Interviewer: The target is an SCP domain-containing protein from Chitinophagaceae, possibly one domain of it: MVIVMLPACRKENHIERTVKSEMLAAVNALRQSGCACGSTQMPAVKPLRWNDTLALAALAHARDMNANNYFSHISPGGTSPIQRAIMLGYSGKYVTENIAKGYTSIKPLMQAWLQSEEHCKAMMDSAQTAIGAANVNSYWVQEFGH

The starting binder is an antibody Fv: VH: QVQLLESGAELARPGASVKLSCKASGYTFSTYLVQWVRQRPGQGLEWIGAILALFDIIRYSQKFKGKATLTADTSSSTASMQLSSLASEDSAVYYCARITVEESYWGQGTSVTVSS VL: DIQMTQSPSSLSASLGGKVTITCKANQDISNGLAWYQHKPGKGPRLLIYYASNLASGISSRFSGSGSGRDYSFSISNLEPEDAATYYCLQLVSSVLTFGGGTKLEIK

The two are predicted to dock like this:
């Protein structure tokens, strides 16, 4: 009996696709509903679109933090979120970043960011049009741009 | 295809309560607001409130605070609205909807009749 | 809650004609306004979003304009199926508000 091995139809990036779909949906749920960020009531705003370059920047930073055991918006080499995005070919001029450590899934992570006034405001910023996000182990990065 | 399927017609006495349901399909239920709107006979549309199941965010029109109670069950993709202390002015068709800036999807409506 | 004053409450018009409906908010809503069509036995249908943008699949016979507190909605080249009740809806606030509605009859 000959067994024919077919290539898997699913990509090796299933985890990345799950983060993309779940993270985008969760952020846009907050943006389209509005929410309180600390004492500030944030109105409903337009949903964000996924940006692959911002996602690559998020992934690179999450990898760097994990590999070099640090937790900061600024890398040990001194690069900022916008500089990292531009180095990867991002065409926008503005990037803001949320980072987190110690989460294994998106819902508790998003609840923690929602409860943090400055992280919540970053997600609800009406000027932003794009998002990319990634995780490596327990490190999570969101990059917002316009 | 996004669909919202509402529960069947309700008959109630004044002072009673009823619970209306709205079962969603064709999308990730918890990541969109479920909105509730009513229309009394011969009257316009009135927004009642909305619920976002993912984060338990609930909002009410000022008129419907204390009248309506919104809940959601993600496991069954079902939003519910309880109407309490029913009076004749609560007789209406009640819609659930998914309203965003650029899109809307509506249930078929549930008729509630309050009669003495 | 933001108040929306819609006028007229009803109107009657001839086939092929044009009608205009207005909504006024009691505060600036910065184009956060939609226009809906509602027919008996059907759910409301989105026609216009952000004051002036046609929703997907909607005829260019429908149009919207305005800014600040004052908004208008028009239907040109009226067809029999345009007989319906029309509503404005503000979406600026986390609490949404419909206008009172305008019943359009085609004579």
């Amino acid at each position: 009996m000959v067994i024919v091995m077919l290539p898997a139809c699913r990509k090796e990036n299933h985890i990345e696709r799950t983060v993309k779909s779940e993270m985008l949906a969760a952020v846009n749920a907050l943006r389209q509903s509005g929410c309180a960020c600390g004492s500030t009531q944030m109105p409903a705003v337009k949903p964000l679109r996924w940006n692959d370059t911002l996602a690559l920047a998020a992934l690179a930073h999450a990898r760097d933090m994990n590999a070099n055991n640090y937790f900061s918006h600024i890398s040990p080499g001194g690069t900022s979120p916008i500089q990292r995005a531009i180095m990867l070919g991002y065409s926008g001029k503005y990037v803001t970043e949320n980072i987190a450590k110690g989460y294994t899934s998106i819902k508790p992570l998003m609840q923690a960011w929602l409860q943090s006034e400055e992280h919540c405001k970053a997600m609800m910023d009406s000027a932003q049009t794009a998002i990319g996000a990634a995780n490596v182990n327990s490190y999570w990065v969101q990059e917002f741009g316009h | 295809q996004v669909q919202l399927l509402e529960s069947g017609a309700e008959l109630a006495r004044p002072g009673a309560s009823v619970k209306l349901s709205c079962k969603a399909s064709g999308y990730t239920f918890s990541t969109y607001l479920v909105q509730w709107v009513r229309q009394r006979p011969g009257q316009g549309l009135e927004w009642i409130g909305a619920i976002l199941a993912l984060f338990d965010i609930i909002r009410y029109s000022q008129k419907f605070k204390g009248k309506a109670t919104l809940t959601a069950d993600t496991s069954s993709s079902t939003a519910s609205m309880q109407l309490s202390s029913l009076a004749s002015e609560d007789s209406a068709v009640y819609y659930c909807a998914r309203i965003t800036v650029e899109e809307s999807y509506w249930g078929q409506g549930t008729s509630v009749t309050v009669s003495s | 809650d933001i108040q929306m004053t819609q006028s007229p409450s009803s109107l009657s018009a001839s086939l092929g004609g044009k009608v205009t409906i207005t909504c006024k908010a009691n505060q600036d809503i910065s184009n956060g306004l939609a226009w809906y069509q509602h027919k008996p036995g059907k759910g409301p249908r989105l026609l216009i979003y952000y004051a002036s943008n046609l929703a997907s699949g909607i005829s260019s016979r429908f149009s919207g304009s305005g800014s600040g507190r004052d908004y208008s909605f028009s239907i040109s080249n009226l067809e029999p199926e345009d007989a319906a009740t029309y509503y404005c809806l503000q979406l600026v606030s986390s609490v949404l508000t419909f206008g009172g509605g305008t019943k359009l009859e085609i004579k």

What is the site like?

Designer: It is mostly helical, spanning E22 to S33 and K107 to L114, with G34, C35 and the loop residues A44, K46, P47 and R49 alongside. Numbering runs sequentially along each chain; binder residues carry VH or VL, and the rest are the target's. All structures and binding outcomes here are computational estimates, with nothing measured.

Interviewer: The first mutant combines VH T31->V, VH V101->A and VL S30->D. What do the original residues touch?

Designer: The starting design has no reliable pose to tell us. With these edits, predicted binding is much stronger, and this becomes the working design. VH V31 in CDR-H1 packs against A25 and A26, VH A101 in CDR-H3 grazes P47, and VL D30 in CDR-L1 forms a salt bridge with K46. Valine suits an alanine patch and aspartate complements lysine, but the credit can't be divided.

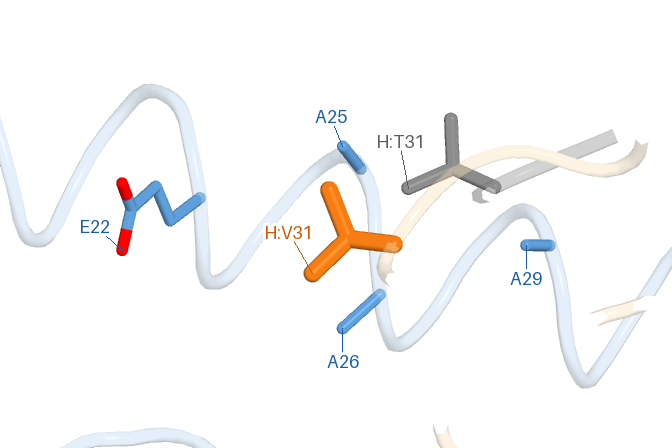
VH T31->V beside target E22, A25, A26 and A29, with the old side chain gray, the new one orange and target residues blue. Dashes in these pictures mark polar contacts in a single prediction; the discussion ignores those that don't recur across predictions.

Interviewer: What about VH V34->M with VL V92->K?

Designer: VH V34 has no consistent target contact, and VL V92 in CDR-L3 only brushes A44. The mutant ranks far better, so both edits are carried forward. VH M34 still makes no lasting contact and VL K92 still just brushes A44, leaving the gain unexplained.

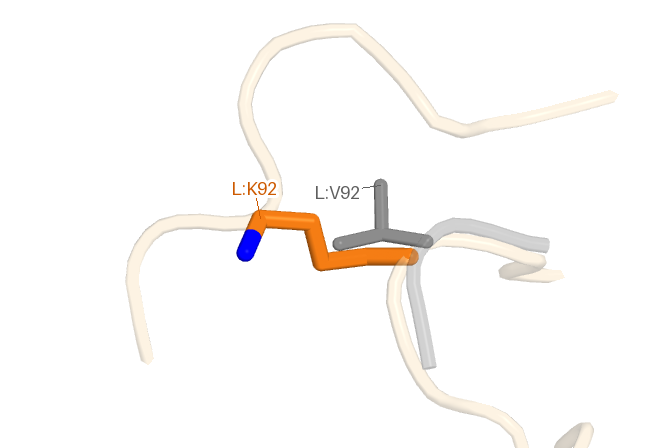
VL V92->K, with no target residue near enough to draw.

Interviewer: How do VH L33->N, VH R59->L and VH I99->L fare together?

Designer: VH L33 rests on Q32 and S33, VH R59 hydrogen-bonds to the backbone of S33 and G34, and the VH I99 backbone bonds to Q32. Computed binding goes down sharply. VH N33 gains hydrogen bonds to Q32, S33 and the A29 backbone, and VH L99 keeps its bond, but VH L59 merely packs on S33. VH F55 also loses Q111, and VH E102 loses its salt bridge with R49. The new bonds apparently don't repay those losses.

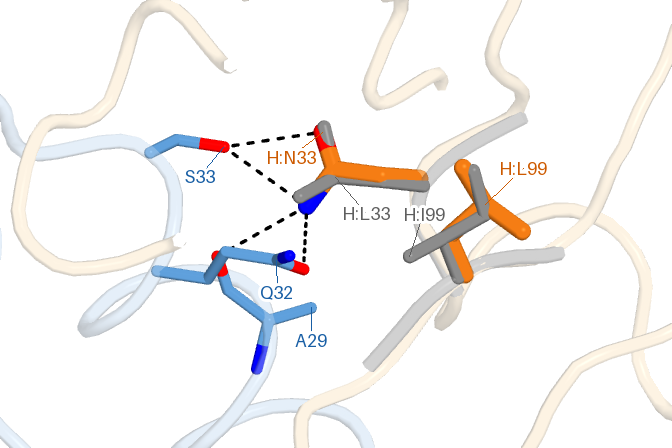
VH L33->N and VH I99->L with target A29, Q32 and S33.

Interviewer: And VH V31->I, VH F55->V and VH R59->K?

Designer: VH V31 covers A25 and A26, VH R59 holds the S33 and G34 backbone, and VH F55 in CDR-H2 lies against L30, M110, Q111 and L114. The combination is predicted to weaken binding greatly, and no dependable pose remains. Valine may be too small for the ring's largely hydrophobic patch, though either other edit could contribute.

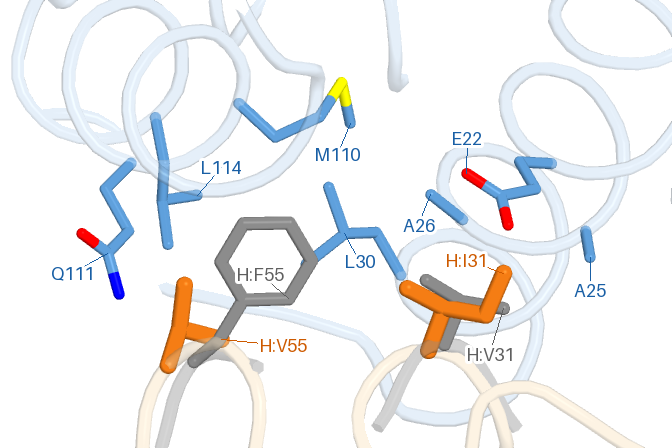
VH F55->V and VH V31->I with target E22, A25, A26, L30, M110, Q111 and L114.

Interviewer: What does VH F55->W do alone?

Designer: It replaces the ring on that same patch with a larger one, and ranks far worse. The binder can no longer be placed with confidence. Being aromatic is evidently not enough, so the patch probably selects for size and shape.

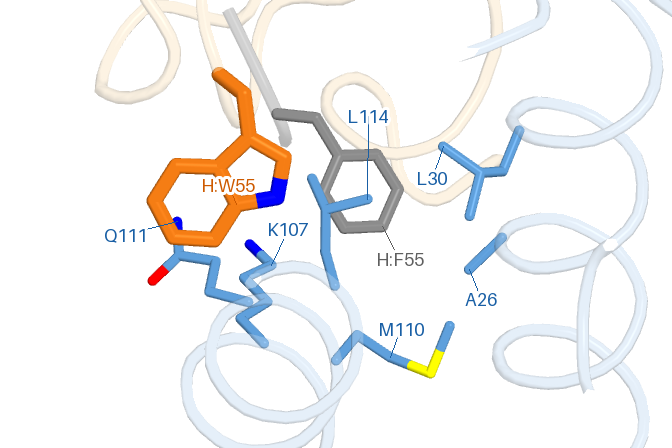
VH F55->W overlaid on the earlier pose, with target A26, L30, K107, M110, Q111 and L114.

Interviewer: What happens with VL Y49->L?

Designer: This framework tyrosine has no steady contact with the target. The edit is predicted to be tolerated, with essentially no change. Leucine makes no steady contact either, which may explain the indifference. The working design keeps tyrosine.

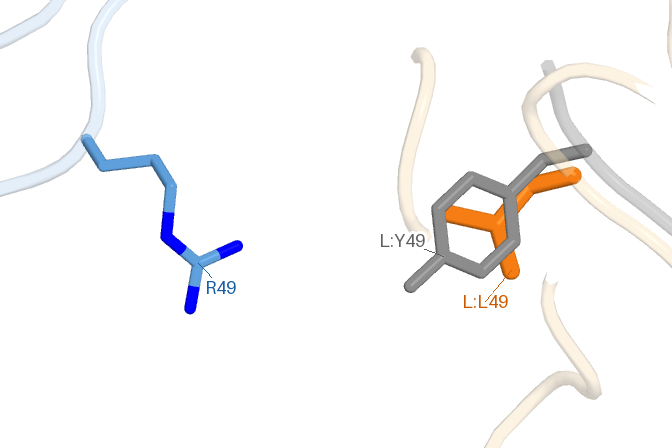
VL Y49->L near target R49.

Interviewer: Take VH F55->I with VH A101->L.

Designer: The phenylalanine covers the patch around L30 and M110, while the alanine skims P47. Predicted binding is much weaker, with no trustworthy pose. Isoleucine is hydrophobic but lacks the flat ring, and leucine may crowd P47; this pair can't separate those explanations.

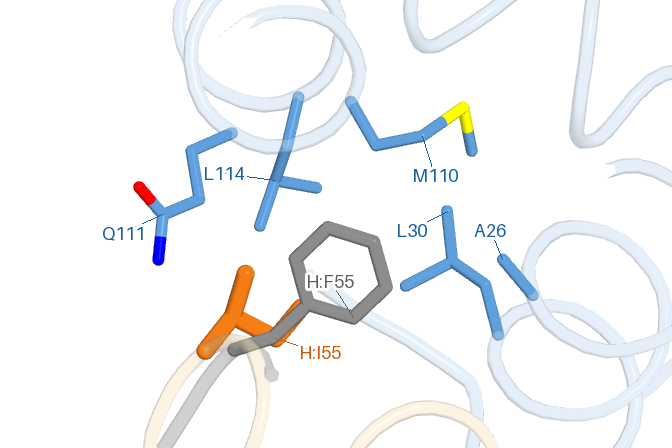
VH F55->I overlaid on the earlier pose, with target A26, L30, M110, Q111 and L114.

Interviewer: How about VH T100->R with VL Y49->I?

Designer: VH T100 in CDR-H3 lightly touches Q32, and VL Y49 has no regular partner. Together the edits are predicted to be very damaging. The arginine only grazes A25, N28 and Q32, the isoleucine finds no steady contact, and the salt bridge from VH E102 to R49 disappears. A bulky positive residue may disturb that loop, although neither edit is isolated.

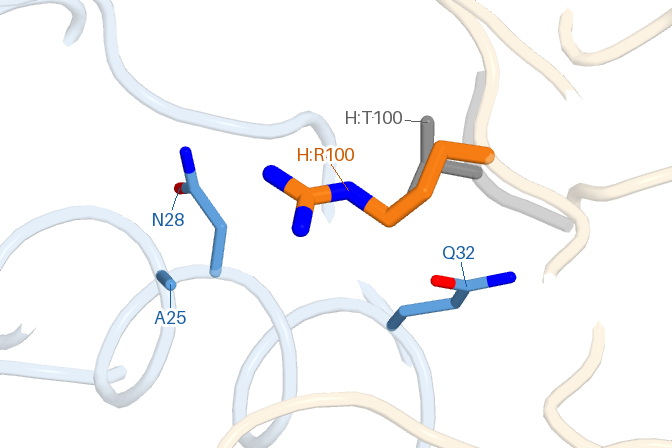
VH T100->R with target A25, N28 and Q32.

Interviewer: Where do VH V31->E, VL D30->S and VL G32->S lead?

Designer: Beforehand, VH V31 sits on A25 and A26, VL D30 pairs with K46, and VL G32 has no stable contact. Computed binding drops a long way. VH E31 forms a salt bridge with R17 but presses against the like-charged E22, and both serines merely brush K46. VH T28 loses its hydrogen bond to E22, and VH L54 its packing on Q111. Repulsion and the missing K46 salt bridge are plausible causes.

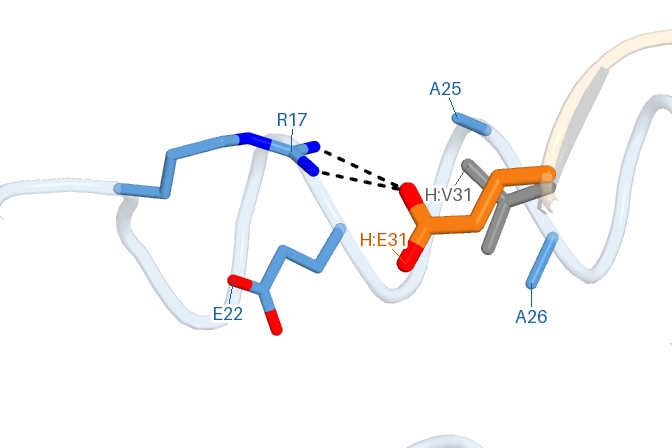
VH V31->E with target R17, E22, A25 and A26.

Interviewer: What about VL S94->I by itself?

Designer: That CDR-L3 serine packs against S33. The mutant ranks much worse. Isoleucine reaches both Q32 and S33, but the pose shifts: VH V31 leaves A25 and A26 for E22, VH Y32 picks up S21 and E22, and VH L33 loses Q32. The extra bulk seems to push the binder out of its better fit.

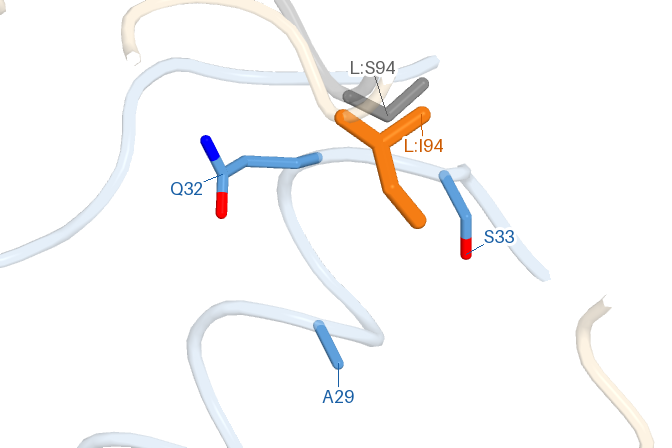
VL S94->I with target A29, Q32 and S33, the old binder overlaid on the new pose.

Interviewer: And VL G32->S on its own?

Designer: The CDR-L1 glycine makes no steady contact. Serine is predicted to strengthen binding, and it joins the working design. It touches K46 only lightly, while VL D30 now adds packing and a backbone hydrogen bond to its salt bridge with that lysine. Serine is less flexible than glycine and may steady the loop. This also suggests that its two companion edits caused the earlier drop.

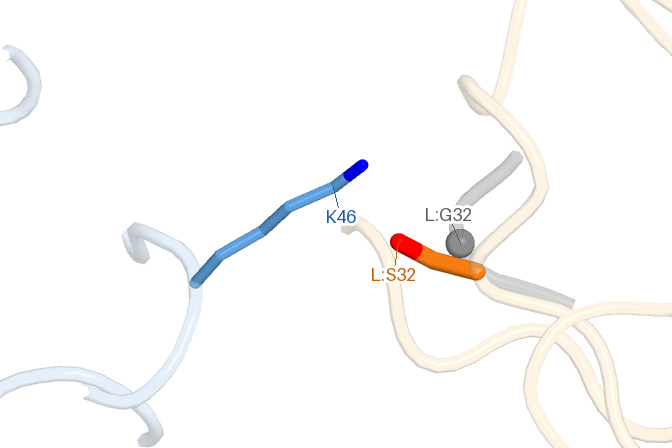
VL G32->S beside target K46.

Interviewer: What comes of VH Y32->E, VH L54->N and VH F55->N?

Designer: VH Y32 leans on A25. VH L54 packs against K107, M110 and Q111, with a backbone hydrogen bond to Q111, and VH F55 covers the adjoining patch. Predicted binding is far weaker, and the pose becomes uncertain. Making all these side chains polar probably removes much of the hydrophobic contact.

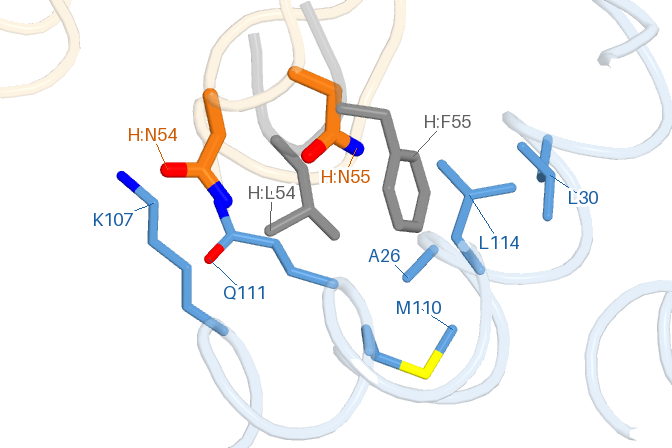
VH F55->N and VH L54->N overlaid on the earlier pose, with target A26, L30, K107, M110, Q111 and L114.

Interviewer: Consider VH V31->T, VL D30->S and VL K92->F.

Designer: The outgoing valine meets A25 and A26, the aspartate holds K46, and the lysine skims A44. This mutant ranks far worse and has no convincing pose. Two edits restore starting residues, putting a hydroxyl at the alanine patch and removing the charge facing K46. Both could matter, as could the phenylalanine.

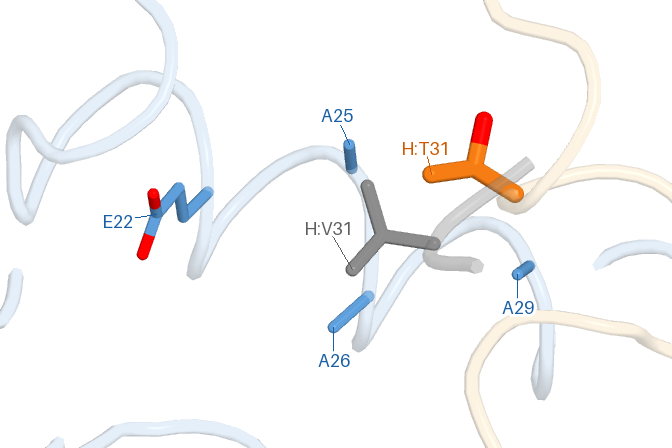
VH V31->T with target E22, A25, A26 and A29.

Interviewer: How does VH V31->D with VH Y32->I do?

Designer: Both old residues pack on A25, and the valine on A26 too. Computed binding goes down steeply. VH D31 keeps A26 but lies close to the negative E22, and VH I32 has no steady contact. VH T28 loses its packing on E22, and VH F55 on Q111. As with glutamate, charge repulsion is a likely contributor, here alongside the loss of A25.

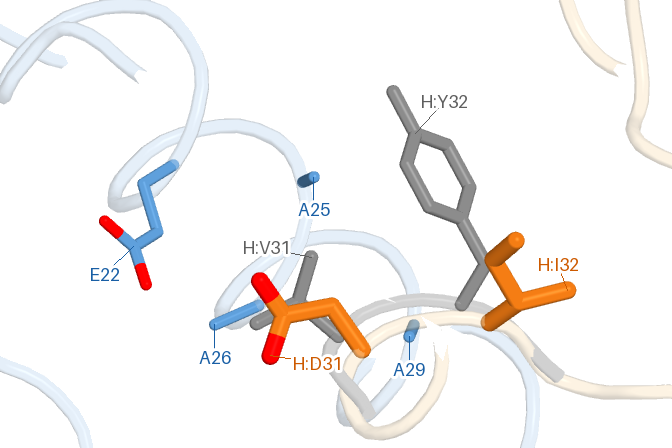
VH V31->D and VH Y32->I with target E22, A25, A26 and A29.

Interviewer: What does VH E102->I do?

Designer: This CDR-H3 glutamate forms the salt bridge with R49. Replacing it is predicted to be highly damaging. Isoleucine makes no consistent contact, and since nothing else is edited, the result points to the value of that charge pair.

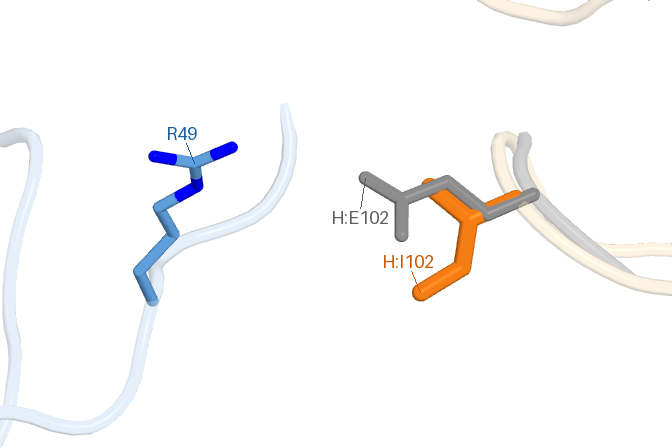
VH E102->I with target R49.

Interviewer: And VH E102->Y?

Designer: It replaces the same partner of R49, and predicted binding is much weaker, with no reliable pose. Tyrosine can hydrogen-bond or stack with arginine, but like isoleucine it lacks the negative charge this position appears to need.

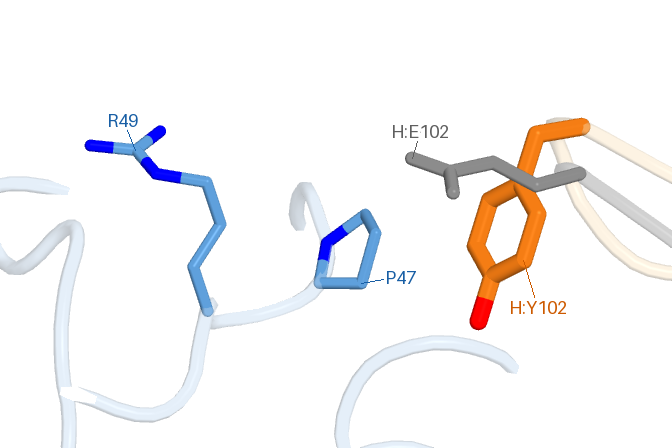
VH E102->Y with target P47 and R49.

Interviewer: Which design is best overall?

Designer: The one carrying VH T31->V, VH V34->M, VH V101->A, VL S30->D, VL G32->S and VL V92->K. It ranks far better than the start, and its predicted interface is confident: VH: QVQLLESGAELARPGASVKLSCKASGYTFSVYLMQWVRQRPGQGLEWIGAILALFDIIRYSQKFKGKATLTADTSSSTASMQLSSLASEDSAVYYCARITAEESYWGQGTSVTVSS VL: DIQMTQSPSSLSASLGGKVTITCKANQDIDNSLAWYQHKPGKGPRLLIYYASNLASGISSRFSGSGSGRDYSFSISNLEPEDAATYYCLQLKSSVLTFGGGTKLEIK

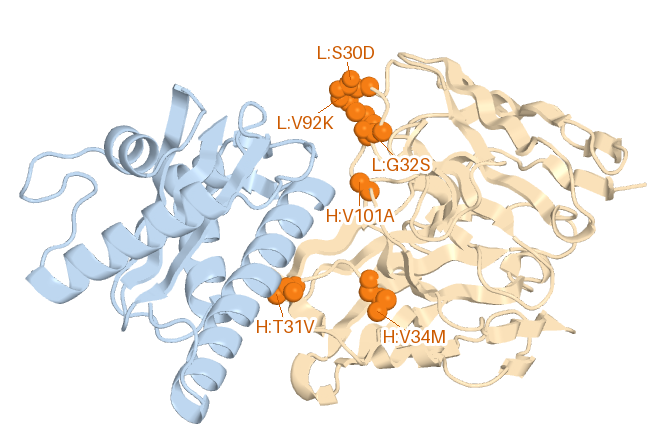
The final complex, with the target pale blue, the binder pale orange and side chains that differ from the start as orange spheres.

Interviewer: So what does this target want from a binder?

Designer: The predictions favor hydrophobic packing on the helices, with acidic partners for the loop's basic residues. Phenylalanine at VH 55 suits L30, M110, Q111 and L114, with VH L54 beside it and VH L52 on A29. VH V31 and VH Y32 cover the A25 and A26 patch, while VH T28 bonds to E22. Around Q32, S33 and G34, the design uses VH L33 for packing, VH R59 and the VH I99 backbone for hydrogen bonds, and a small serine at VL 94. On the loop, VH E102 pairs with R49, VL Y50 rests on P47, and VL D30 pairs with K46, with serine favored over glycine at VL 32.

The single edits argue against tryptophan at VH 55, extra bulk at VL 94 and losing the charge at VH 102. The combined edits suggest, less firmly, avoiding smaller or polar residues at VH 55, acids at VH 31 near E22, and removal of the acid facing K46.